# Nanobody design against an HTH MarR-type domain-containing protein

Target, a bacterial HTH MarR-type domain-containing protein: MVRKFSSEFEKPADSPGFLLWQVSNLWQRKQRDTLKTLDVTHTQFVLLTTLLWLEQLNEPITQVQLAHHTKVDVMMTSQVLRTLEKKELVHRSSHPADTRANQIHTTMKGKEIVAKALPMVEQVDREFFSRGIGDCEQFVQLFQQLLNESR

Starting nanobody, numbered sequentially along the chain: EVQLLESGGGLVQPGGSLRLSCAASGRTSILSIVGWFRQAPGKGREFVATINLIVGVTYYGDSVKGRFTISRDNSKNTAYLQMNSLRAEDTAVYYCAASNGFGYSSTYPSSYDYWGQGTQVTVSS

Every structure and binding effect described here is a computer prediction, with no measurement behind it.

## The middle of CDR3

What does Ser105Asp do to the starting nanobody?

Prediction: This candidate is expected to be a much weaker binder. The binder's Ser105 hydrogen-bonds to target Glu122 through both backbone and side chain, whereas the aspartate version has no reliable docked position. A negative charge beside glutamate is probably repelled.

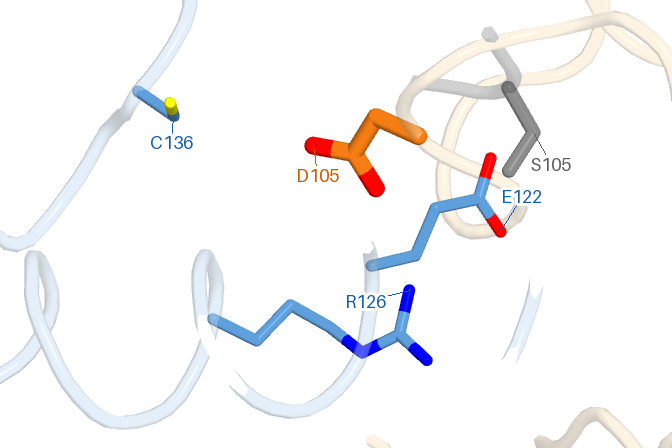
Ser105Asp near target Glu122, Arg126 and Cys136, with the old side chain gray, the new one orange and target residues blue. Throughout, dashed lines are the polar contacts of just the one model drawn; the text counts only contacts that most of the models share.

How does the neighboring CDR3 substitution Tyr104Phe fare?

Prediction: It is predicted to bind about as well as the start, which stays in place. Either ring rests against target Phe45 and Leu118, suggesting that the hydroxyl adds little at this stage.

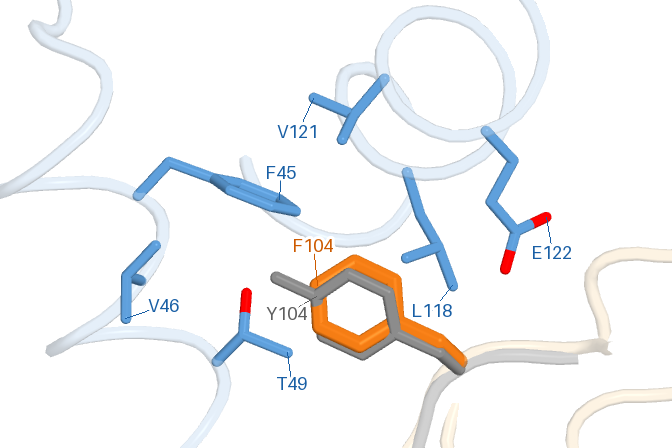
Tyr104Phe among target Phe45, Val46, Thr49, Leu118, Val121 and Glu122.

## The patch from target Leu52 to Leu57

What follows from Ile54Thr in CDR2?

Prediction: The nanobody is predicted to bind far more weakly. Isoleucine lies against target Leu52, Trp53 and Gln56. Threonine keeps Leu52 and hydrogen-bonds to Gln56, but loses the tryptophan. The new bond apparently cannot replace the lost nonpolar packing.

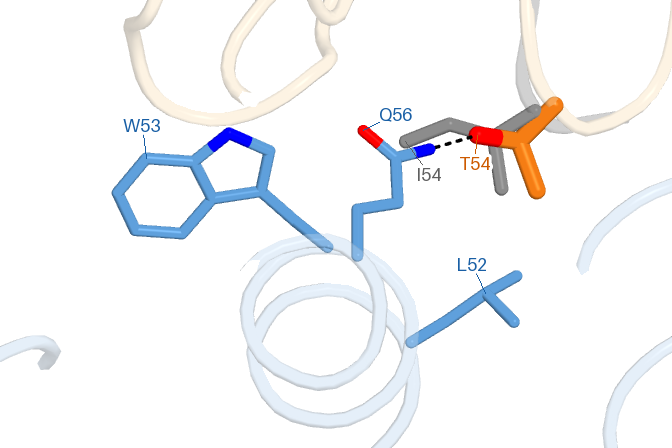
Ile54Thr with target Leu52, Trp53 and Gln56.

What about Ile30Phe in CDR1?

Prediction: This candidate is predicted to bind worse than the start. Both side chains touch target Leu57. Elsewhere, binder Tyr59 gains packing and a hydrogen bond with target Glu122, while binder Val57 leaves target Leu118. The larger ring may shift how the nanobody sits.

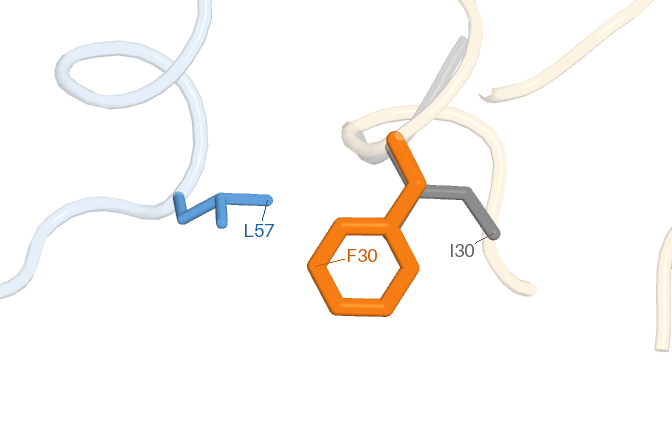
Ile30Phe beside target Leu57.

## CDR3 and the target's glutamates

What is the effect of Ser105Lys, a positive charge in CDR3?

Prediction: A far weaker binder than the start is expected. Serine's hydrogen bonds to target Glu122 give way to a complex too uncertain to interpret. Lysine could in principle pair with glutamate, but its length or the nearby target Arg126 may interfere. Both charges fare badly here, so the site may need something small and neutral.

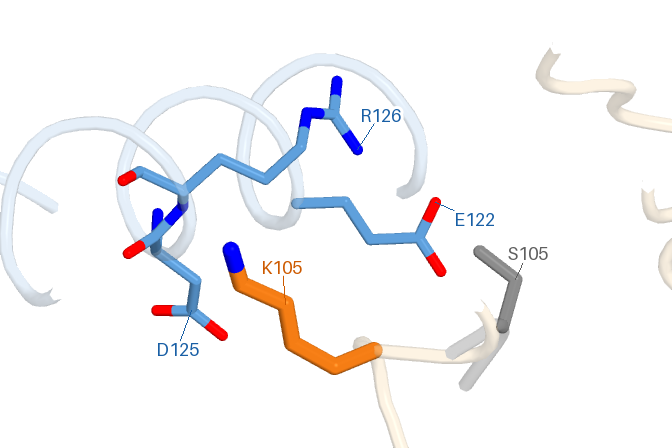
Ser105Lys laid onto the earlier design's pose, with target Glu122, Asp125 and Arg126.

How does Pro109Arg, farther along CDR3, compare?

Prediction: It is predicted to bind more tightly and becomes the best design so far, so later candidates carry Arg109. Proline only grazes target Glu137, while arginine packs against it and forms a backbone hydrogen bond. Unlike proline, arginine has a backbone NH to donate, and its charge complements glutamate. Either feature could contribute.

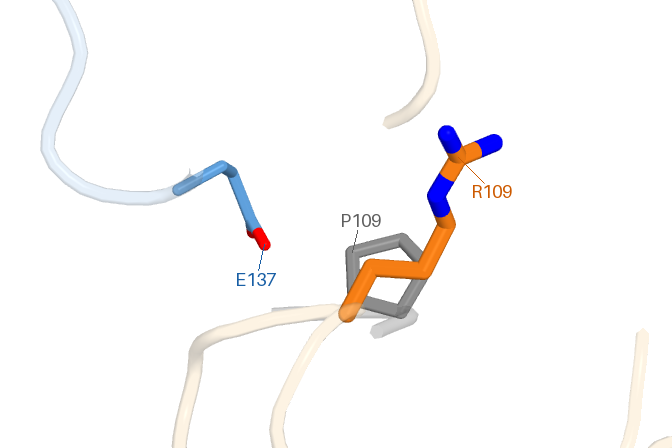
Pro109Arg next to target Glu137.

What happens with Tyr108Val, right beside that arginine?

Prediction: Binding is predicted to stay about level with the best design so far, and Tyr108 is retained. Valine meets the same target residues, Cys136, Glu137 and Val140, although binder Tyr104 loses touch with target Val121. A compact nonpolar group seems sufficient here.

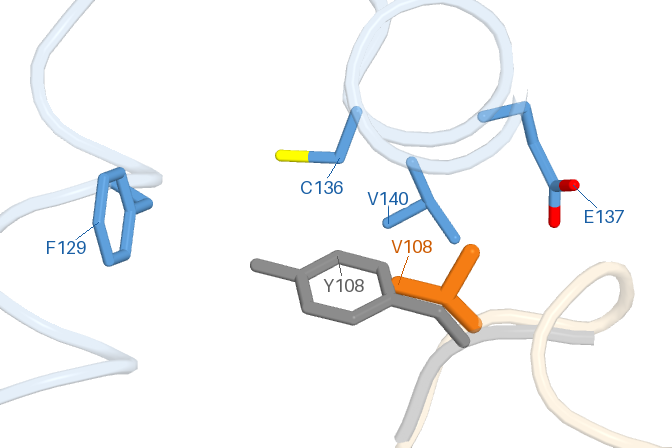
Tyr108Val with target Phe129, Cys136, Glu137 and Val140.

Where does Gly101Pro, early in CDR3, leave the design?

Prediction: It is predicted to bind more weakly than the best design so far. Glycine's backbone hydrogen-bonds to target Trp53, whereas proline makes no lasting contact. Binder Asn52 and Val57 also leave target Leu118, and Tyr104 leaves target Val121. New contacts from binder Tyr59 to target Glu122 and binder Ser110 to target Glu137 do not compensate. The loop may need a backbone shape that favors glycine.

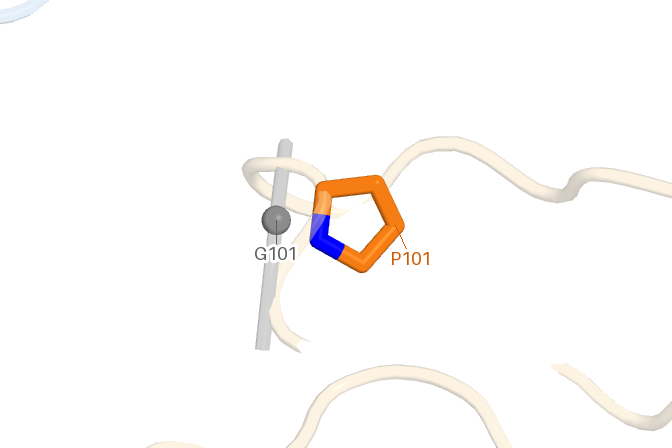
Gly101Pro, with no target residue near enough to be drawn.

## The CDR2 contacts

What comes of Asn52Asp in CDR2?

Prediction: The candidate is predicted to bind much worse than the best design so far. Asparagine sits against target Leu118, and with aspartate no dependable binding arrangement emerges. The two are similar in size, so the likely cost is a charge placed against a nonpolar surface.

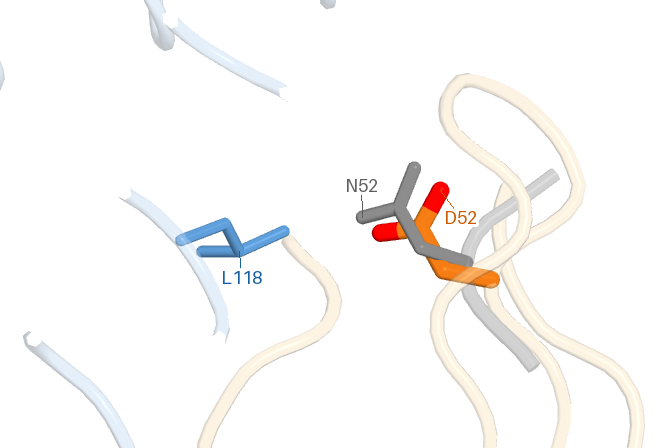
Asn52Asp beside target Leu118.

And what does Ile54Met do in the same loop?

Prediction: Neither a stronger nor a weaker binder is expected, and Ile54 stays. Methionine preserves the packing on target Leu52, Trp53 and Gln56. Together with the threonine result, this suggests that nonpolar reach matters more than exact shape.

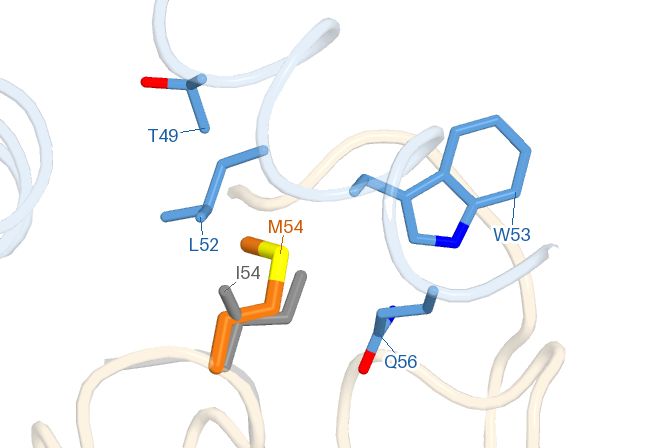
Ile54Met with target Thr49, Leu52, Trp53 and Gln56.

## Along the CDR3 loop

How does Tyr112Asn, late in CDR3, affect binding?

Prediction: The nanobody is predicted to bind far more weakly than the best design so far, although neither residue keeps in contact with the target. Binder Tyr108 loses target Glu137 and Val140, and binder Tyr59 loses its hydrogen bond to target Arg126. Tyr59 does gain packing on target Glu122, as does binder Ser110 on target Glu137. The Tyr112 ring may brace the loop from within, an indirect role that these contacts cannot confirm.

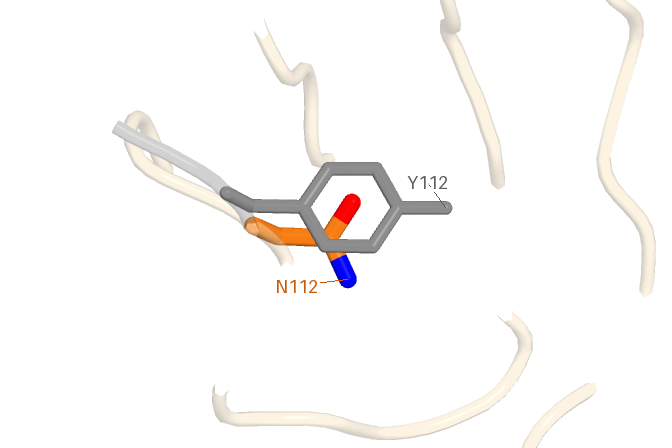
Tyr112Asn, with no target residue within drawing range.

What is the result of Phe102Pro in CDR3?

Prediction: This candidate is expected to be a stronger binder and takes over as the best design so far, carrying Pro102 forward with Arg109. In the preceding design, phenylalanine lies on target Val46 and Thr49, while proline touches target Thr50 instead. That exchange alone does not explain the gain. Proline may hold the loop in a suitable shape.

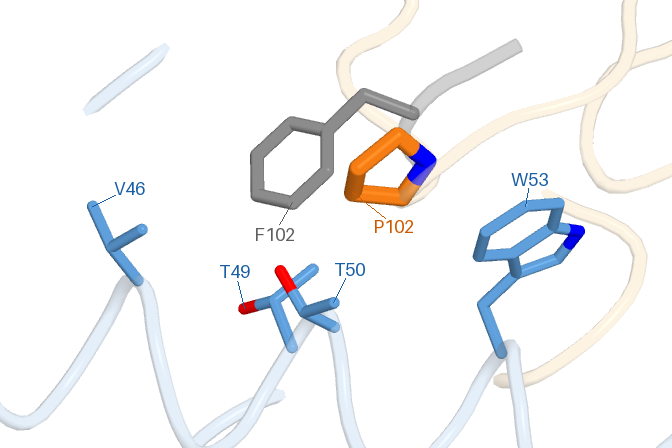
Phe102Pro among target Val46, Thr49, Thr50 and Trp53.

What does Ser105Gly do in this version of CDR3?

Prediction: It is predicted to bind about as tightly as the best design so far, which keeps Ser105. The side-chain hydrogen bond to target Glu122 disappears, but the backbone one remains. Set beside aspartate and lysine, glycine suggests that a small, uncharged residue matters more than the hydroxyl.

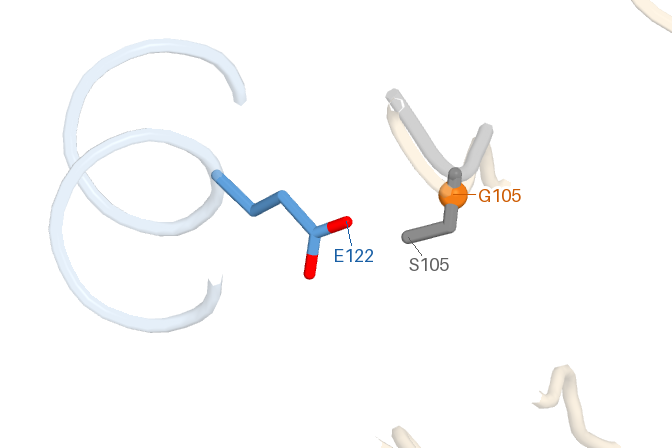
Ser105Gly beside target Glu122.

How does Gly101Val fare next to the new proline?

Prediction: A weaker binder than the best design so far is expected. Glycine now only brushes target Trp53, and valine has no consistent target contact. Binder Ser29 and Leu31 lose their backbone hydrogen bonds to target Gln56, and binder Pro102 comes off target Thr50. As with proline at 101, adding a side chain seems to disturb the surrounding loops.

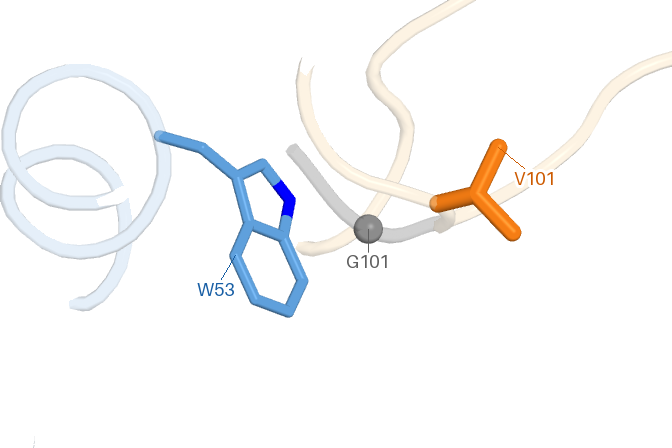
Gly101Val near target Trp53.

## CDR2 beside target Pro119

What does the CDR2 substitution Val57Phe change?

Prediction: The candidate is predicted to bind worse than the best design so far, so Val57 stays. Valine nestles against target Ala115, Leu118 and Pro119. Phenylalanine keeps only Pro119 of these and reaches target Glu122, while binder Tyr104 loses a hydrogen bond to target His42. The ring is probably too large for valine's niche.

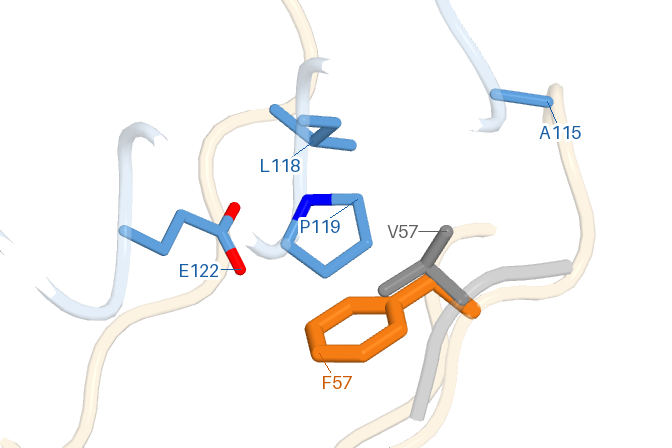
Val57Phe with target Ala115, Leu118, Pro119 and Glu122.

## What this target wants from a binder

The best design overall combines Pro109Arg and Phe102Pro, and is predicted to bind far more tightly than the start.

Final nanobody: EVQLLESGGGLVQPGGSLRLSCAASGRTSILSIVGWFRQAPGKGREFVATINLIVGVTYYGDSVKGRFTISRDNSKNTAYLQMNSLRAEDTAVYYCAASNGPGYSSTYRSSYDYWGQGTQVTVSS

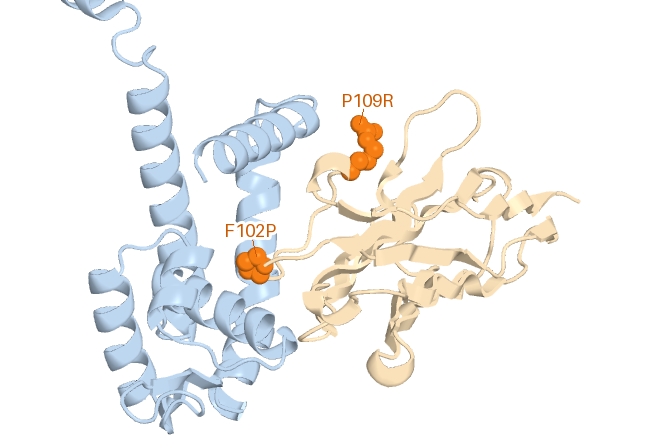
The whole final complex, with the target pale blue, the binder pale orange and the side chains that differ from the start as orange spheres.

The predictions favor well-fitted nonpolar side chains on the target's helices. Binder position 54 suits isoleucine or methionine against target Leu52, Trp53 and Gln56, and position 57 suits a compact valine against target Ala115, Leu118 and Pro119. Position 104 accepted either tyrosine or phenylalanine by target Phe45, though that comparison preceded the tyrosine's hydrogen bond to His42. Position 108 takes tyrosine or valine by target Val140.

On the polar side, the predictions favor serine or glycine at binder position 105, facing target Glu122, and arginine at 109, which forms a salt bridge with target Glu137 in the final model. That model also has hydrogen bonds from binder Ser110 to target Glu137, Gln141 and Gln144, from binder Tyr59 to target Arg126, and from the CDR1 backbone to target Trp53 and Gln56. Binder Gly101, Pro102 and Tyr112 are preferred too, probably for their effect on loop shape.

The predictions disfavor charge at binder position 105, aspartate at 52, a short polar residue at 54, phenylalanine at 30 or 57, proline or valine at 101, and asparagine in place of the ring at 112.